Q: A glutamate sits amid phenylalanines, isoleucines and prolines at this site on a 3-hydroxyacyl-ACP dehydratase from Bacteroidota. How does the starting 76-residue minibinder meet it?

Target: MTDILPLIPQRAPFVMADTLVSAGDAGATTRFEVRAENMFVVNNRLTEPALIENIAQTAAARMGYLCRQRNEEVPVGFIGAVQSLEIFKLPATGDLLTTTIVIKNQVFDITVIAGKITVNGEDIAQCEMKIFIQSAKQ

Starting binder: RNEIEVEIEFEVRARDRDGKRTYILRFRFSVHDEDFDFRFVFEFQFPPEFSEESKKRWREWAEFRAEELKDVIENR

Modelled complex:
């Protein structure tokens, strides 16, 4: 499994993924432990913004990994929309998130993903996310 | 380098949808760069009450996303 930090631009305290489990053209999977010190933990629960961020950073890690594997420059990505968000429960401190994204569509510089978070197979959250990808300038 | 201007607008409002209240978080992030003009809109459903702690955490998230984007653009 691959450490997330070399694959994404975010740094402490705004890191919401730990390791990249797998990545390919169809999607990616990450793992993340909910630590009590996390900036989005309230009353021993990881709050909603961190769940969205965890999905977004999984998408960023996929792109970082694939670009490095292919010896390409990593493009800049931005969250443009979050849609169909469902949050079933907030994970507790000590929980280990498994987050999977699936690439649904890519048109020009917009990539649409479906993201899903589980803890021990129990559903935590899911959404669709639109990510704007900008190619590096020459 | 052209001036990079970042504006953050944070709004939470309720809408009725099929008899359920949907809380819409609206975050607008405007960047003036030679290639981009972005606006971000987020929408999701909650229980009807929206705590002050939730508002605070969403605002913190929005501020970090905005700062990350600014840093990326400045270093591109």
């Amino acid at each position: 499994m691959t450490d997330i930090l070399p694959l994404i631009p975010q740094r402490a305290p705004f890191v919401m993924a730990d390791t990249l489990v797998s990545a390919g053209d169809a999607g990616a999977t990450t793992r993340f432990e909910v630590r009590a010190e996390n900036m989005f933990v309230v009353n021993n629960r990881l709050t909603e913004p961190a769940l969205i961020e965890n999905i977004a950073q999984t998408a960023a890690a996929r792109m970082g990994y694939l670009c490095r594997q292919r010896n390409e420059e990593v493009p800049v990505g931005f969250i443009g929309a979050v849609q169909s968000l469902e949050i079933f429960k907030l994970p507790a401190t000590g929980d280990l998130l498994t987050t999977t994204i699936v690439i649904k569509n890519q048109v020009f510089d917009i990539t649409v993903i479906a993201g899903k978070i589980t803890v021990n197979g129990e559903d935590i959250a899911q959404c669709e996310m639109k990510i704007f990808i900008q190619s590096a300038k020459q | 380098r052209n001036e990079i201007e970042v504006e953050i607008e944070f709004e939470v409002r309720a809408r009725d949808r099929d008899g359920k209240r949907t809380y819409i978080l609206r975050f607008r992030f405007s960047v003036h760069d030679e290639d981009f003009d972005f606006r971000f809109v987020f929408e999701f459903q909650f229980p009807p009450e929206f705590s002050e702690e939730s508002k605070k955490r969403w605002r913190e998230w929005a501020e970090f996303r905005a700062e990350e984007l600014k840093d990326v653009i400045e270093n591109r």

A: That is the target's Glu53. From the binder's helix, Trp61 gives it a hydrogen bond and Arg65 forms a salt bridge, while Trp58 and Phe64 cover the surface nearby. The binder's third strand adds a row of phenylalanines at 40, 42, 44 and 46. All structures and outcomes here are computed, judged by scoring predicted interfaces, with nothing measured in a lab.

Q: What do F38L and F40V do on that strand?

A: The design ranks about level with the start, which remains the working design. Binder position 38 has no consistent target contact as either residue. The binder's Phe40 rests against the target's Gly80 and the shorter valine does not, so that contact seems dispensable here.

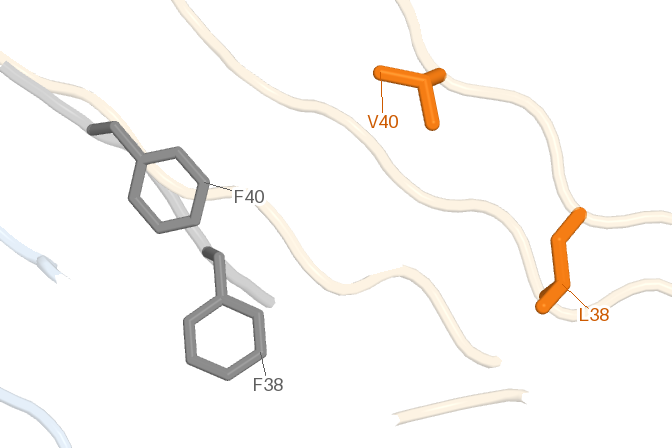
F38L and F40V, with old side chains gray and new ones orange; target residues, blue in close-ups, are too distant to appear here. Each close-up shows one of several predicted models, with close polar atoms joined by dashes; the text follows the consensus of the predictions, so the two can differ.

Q: What about F44I, further along?

A: It is predicted to improve binding and enters the working design. Phe44 lies against the target's Leu85, whereas Ile44 meets the target's Val82. Isoleucine branches close to the backbone and favors strands, so it may fit more neatly beside the target's own strand.

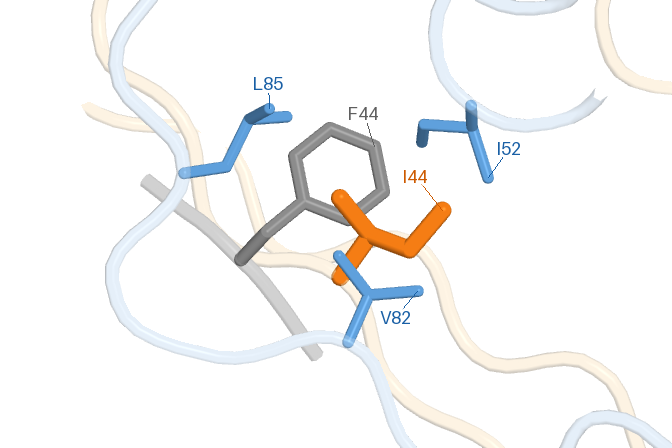
F44I with the target's Ile52, Val82 and Leu85.

Q: And R65Q, in the helix?

A: The modelled interface deteriorates sharply. Arg65 pairs with the target's Glu53 and leans on its Ile79; with glutamine, the binder cannot be placed reliably. A shorter, neutral side chain probably leaves that acid without a countercharge in greasy surroundings.

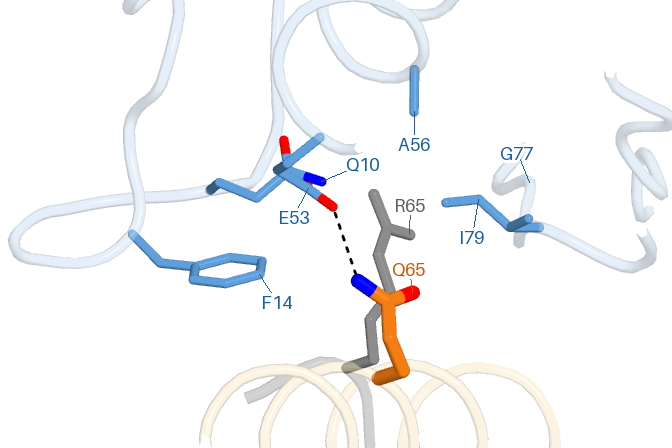
R65Q with target residues including Phe14, Glu53 and Ile79.

Q: How does W58Y fare with R65T?

A: That design ranks far lower. Trp58 covers the target's Glu48, Pro49 and Ile52, but the new complex is too uncertain to show what tyrosine does. Threonine cannot keep the salt bridge, which may be explanation enough, so the tyrosine cannot be judged separately.

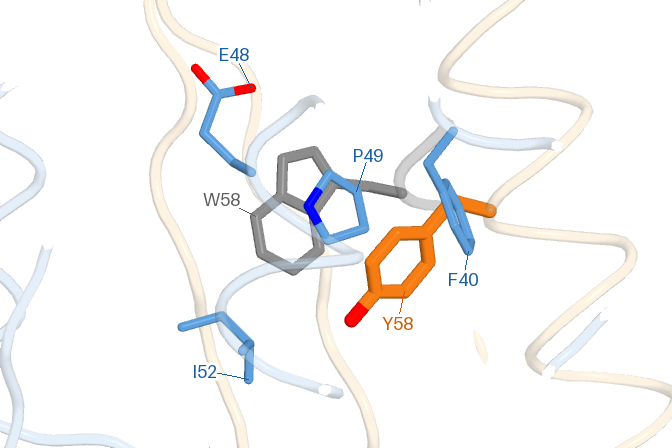
W58Y with the target's Phe40, Glu48, Pro49 and Ile52.

Q: What happens with W61L?

A: It is expected to hurt badly, and no dependable binding position emerges. Trp61 nestles among the target's Phe14, Phe40, Pro49 and Ile79 while donating a hydrogen bond to its Glu53. Leucine is hydrophobic too, but lacks both the broad ring and the donor, and both plausibly matter.

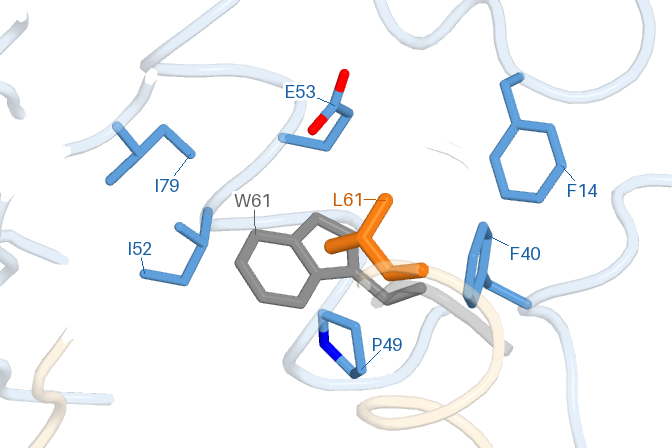
W61L with target residues including Phe14, Phe40 and Glu53.

Q: How about E43L on the strand with E68P in the helix?

A: The pair is inferior by the score. Glu43 only grazes the target's Val82, and leucine finds no lasting partner. Glu68 hydrogen-bonds to the target's Gln10, whereas proline merely brushes its Val76 and Phe78. The binder shifts, gaining contacts with the target's Met39 and Ile52, but binder Phe42 leaves target Ile79 and Gly80, and binder Phe64 leaves target Pro13. Proline may distort the helix, though neither edit is isolated.

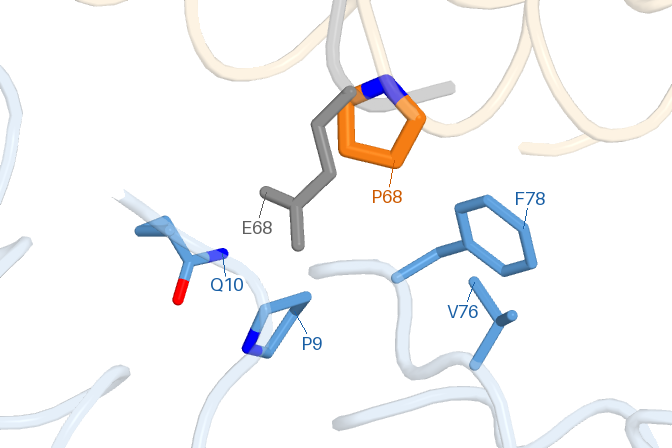
E68P with the target's Pro9, Gln10, Val76 and Phe78.

Q: And E43F with E68T, at the same positions?

A: The ranking hardly moves, so neither is kept. Phe43 makes no stable contact, and Thr68 touches the target's Pro9 and Gln10 without the hydrogen bond. As the binder shifts, its Arg13 gains a backbone bond to target Leu85 and its Val72 reaches target Pro9, while its Phe42 loses target Ile79 and Gly80. Gains and losses may cancel.

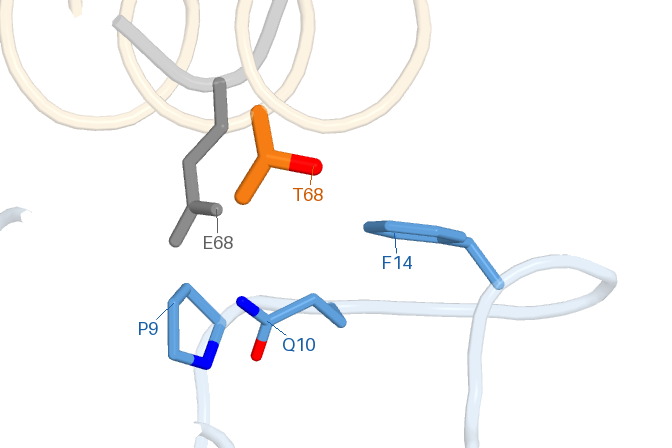
E68T with the target's Pro9, Gln10 and Phe14.

Q: What if E43L comes with N75D?

A: This is predicted to impair binding. Leu43 loses the glutamate's faint touch on the target's Val82, and position 75, at the helix's end, has no regular contact before or after. Binder Phe42 slips off target Ile79, but that also happens in the previous design without penalty, so the contacts do not explain the drop.

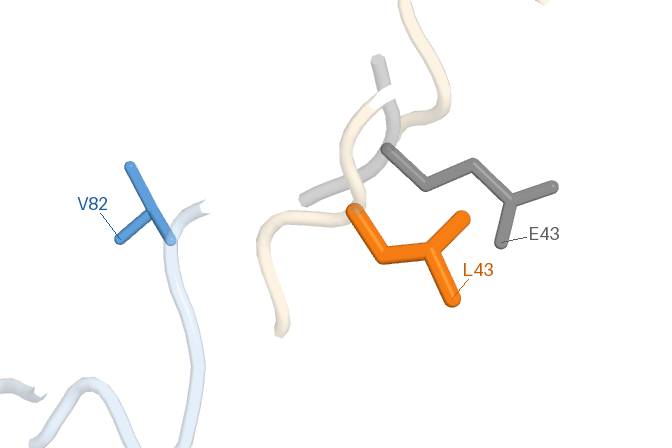
E43L with the target's Val82.

Q: What does E68S do alone?

A: It leaves the score essentially unchanged and is not carried forward. Serine keeps the hydrogen bond to the target's Gln10, and the binder moves so that its Val72 meets target Pro9. A small polar group apparently serves as well as a charged one here.

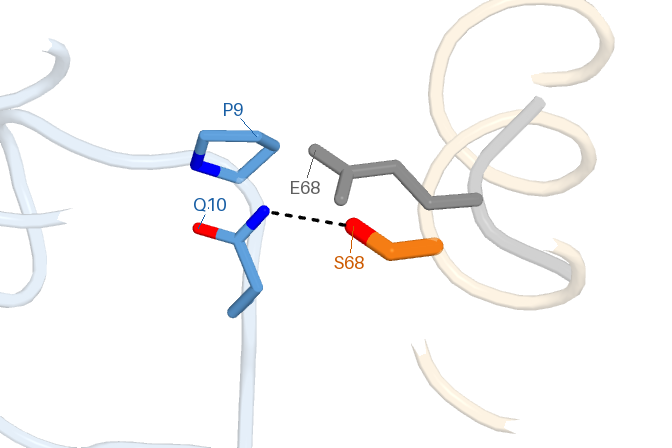
E68S with the target's Pro9 and Gln10.

Q: How do V41Y and W58V turn out?

A: They rank far below the working design, with no trustworthy arrangement of the two chains. Val41, on the strand, only skims the target's Gly80, while Trp58 spans its Glu48, Pro49 and Ile52. Valine may be too small for that patch and is a poor helix former, but the bulky tyrosine could also interfere.

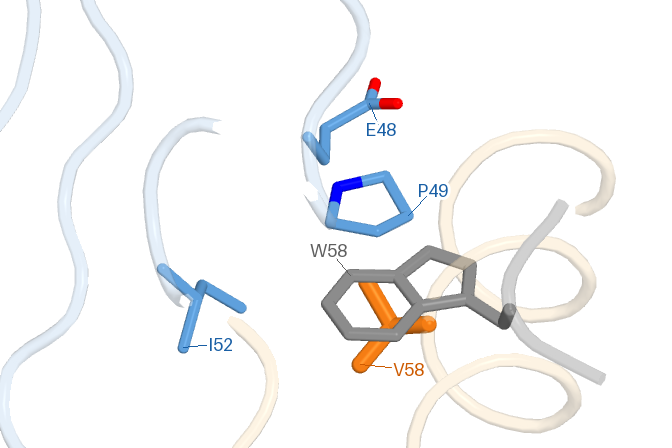
W58V with the target's Glu48, Pro49 and Ile52.

Q: And R57Y together with W61L?

A: The modelled interface deteriorates severely, leaving the new contacts unknown. Arg57, a helical turn from Trp61, lies along the target's Phe40, Val42 and Pro49. Since W61L alone causes a similar fall, this shows only that the tyrosine does not rescue it.

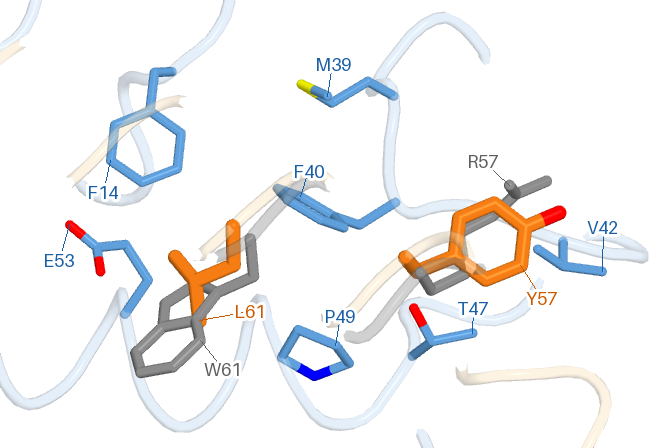
R57Y and W61L with target residues including Phe40, Val42, Pro49 and Glu53.

Q: What about F46Y with W61N?

A: The design is far inferior by the score, and its placement is unresolved. Phe46 touches the target's Leu85, and the effect of adding a hydroxyl there cannot be separated out. Asparagine can donate a hydrogen bond, but probably cannot fill the hydrophobic space that Trp61 occupies around the target's Glu53.

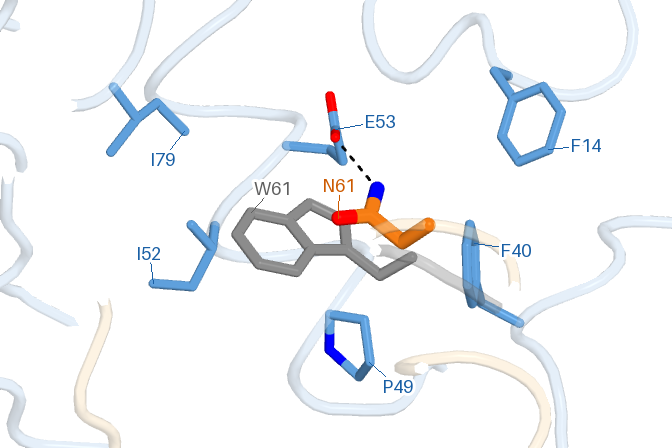
W61N with target residues including Phe14, Pro49, Glu53 and Ile79.

Q: What does E60I change?

A: Predicted binding stays about the same, and the edit is set aside. Glu60, in the helix, hardly reaches the target's Met39 and Phe40, while isoleucine settles against that phenylalanine. The binder shifts, bringing its residues 10 to 12 against target Val82 and Leu85 but drawing its Phe42 off target Ile79 and Gly80. That looks like an even trade.

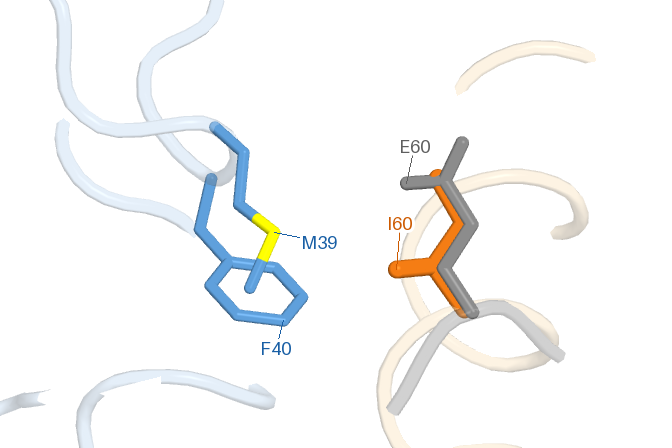
E60I with the target's Met39 and Phe40.

Q: How do F42L and W58F fare?

A: They rank higher, and both join Ile44 in the working design. Phe58 covers the same target residues as tryptophan: Glu48, Pro49 and Ile52. Leu42 keeps the target's Ile79 but gives up its Gly80 and Ala81. Backbone hydrogen bonds appear from binder Glu43 to target Gly80 and from binder Gln45 to target Val82, and binder Ile44 reaches target Ile52. The smaller side chains may let the strands close up and pair, though neither edit can take the credit alone.

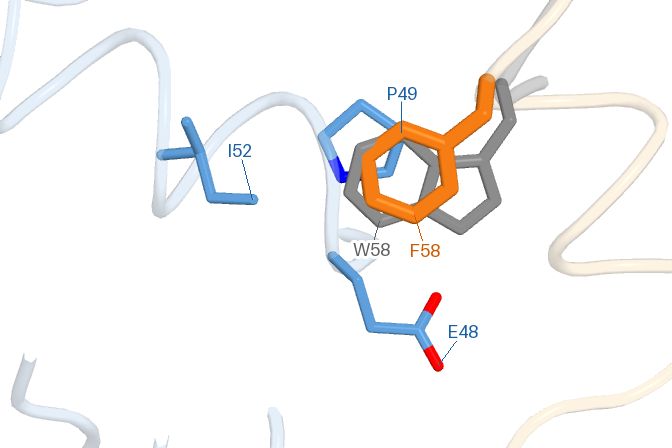
W58F with the target's Glu48, Pro49 and Ile52.

Q: And W61M on that design?

A: It is expected to hurt. Met61 still touches the target's Phe14, Phe40 and Pro49, and binder Arg57 gains contact with that Phe40. However, methionine lies against the target's Glu53 without a hydrogen bond and misses its Ile79. A long, flexible chain seems to replace only part of what tryptophan offers.

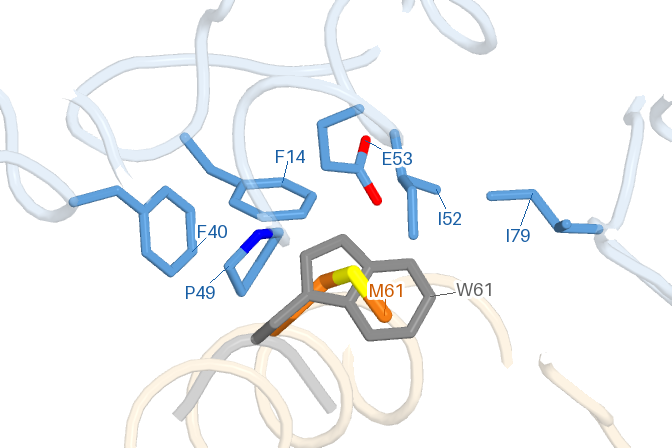
W61M with target residues including Phe14, Phe40, Pro49 and Glu53.

Q: What comes of F64Y with E68R?

A: Together they are predicted to impair binding greatly, and no credible complex is modelled. Phe64 sits against the target's Pro13, Phe14 and Met39. Glu68 bonds to the target's Gln10 but lies near its like-charged Glu53, so reversing the charge might look attractive. Arginine could crowd or repel the binder's Arg65, or the tyrosine hydroxyl could suit the nonpolar patch poorly; the pair cannot tell us which.

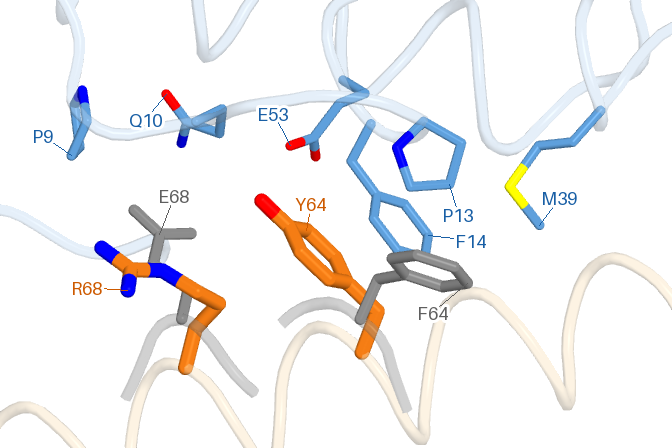
F64Y and E68R with target residues including Gln10, Pro13, Met39 and Glu53.

Q: And Q45E with P48M?

A: The modelled interface improves, and both edits are kept. Glu45 retains the backbone bond to the target's Val82 and now also lies against its Gln83, with a hydrogen bond that suits a carboxylate beside an amide. Binder position 48, in a loop, has no persistent contact either way, though removing proline may let the loop rearrange. The binder's Phe50 takes over target Glu48 from Phe46, its Pro47 leaves target Leu85, and its Phe40 and Trp61 gain target Ile79 and Ile52, respectively. Either edit could be responsible.

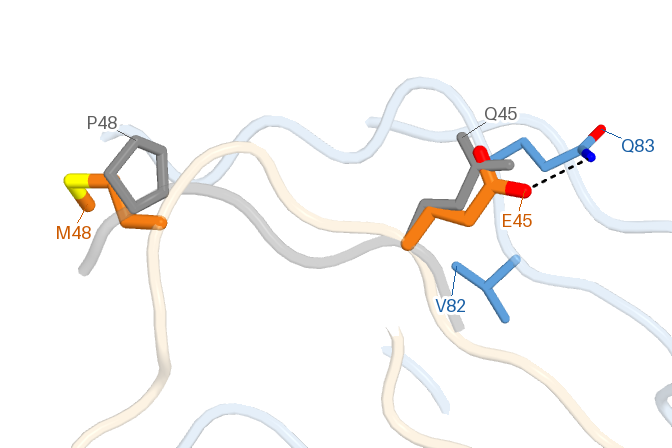
Q45E and P48M with the target's Val82 and Gln83.

Q: Which design is best overall?

A: This one, carrying F42L, F44I, Q45E, P48M and W58F. It ranks far higher than the start, and its interface is predicted with confidence.

Final binder: RNEIEVEIEFEVRARDRDGKRTYILRFRFSVHDEDFDFRFVLEIEFPMEFSEESKKRFREWAEFRAEELKDVIENR

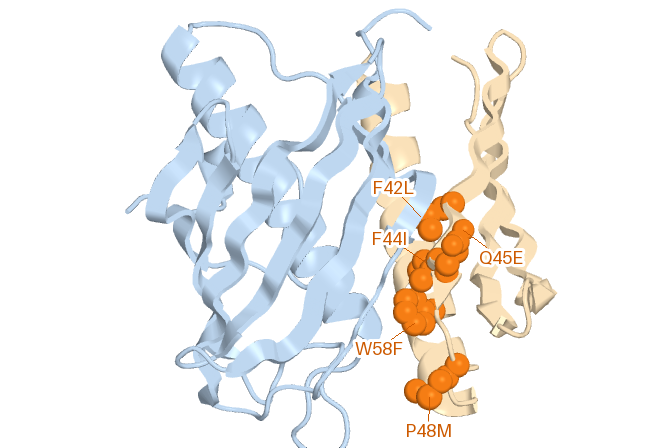
The whole final complex, with the target pale blue, the binder pale orange and side chains that differ from the start as orange spheres.

Q: So what does this target want from a binder?

A: The predictions favor a helix that satisfies the target's Glu53 while covering its hydrophobic surroundings: binder Trp61 supplies a broad ring and a hydrogen bond, and Arg65 the countercharge. Phenylalanines at binder positions 58 and 64 flank them, while 68 tolerates serine or threonine beside the target's Gln10.

They also favor a binder strand that pairs with the target's backbone at Gly80 and Val82, with medium aliphatic side chains at 42 and 44 and perhaps a hydrogen-bond acceptor at 45 for the target's Gln83. Extra hydrophobic bulk at binder positions 43 or 60 shows no predicted benefit. Above all, the predictions argue against replacing Trp61 or Arg65. Less certainly, because the evidence comes from paired edits, they disfavor leucine at 43, valine at 58, proline at 68, and tyrosine at 64 combined with arginine at 68.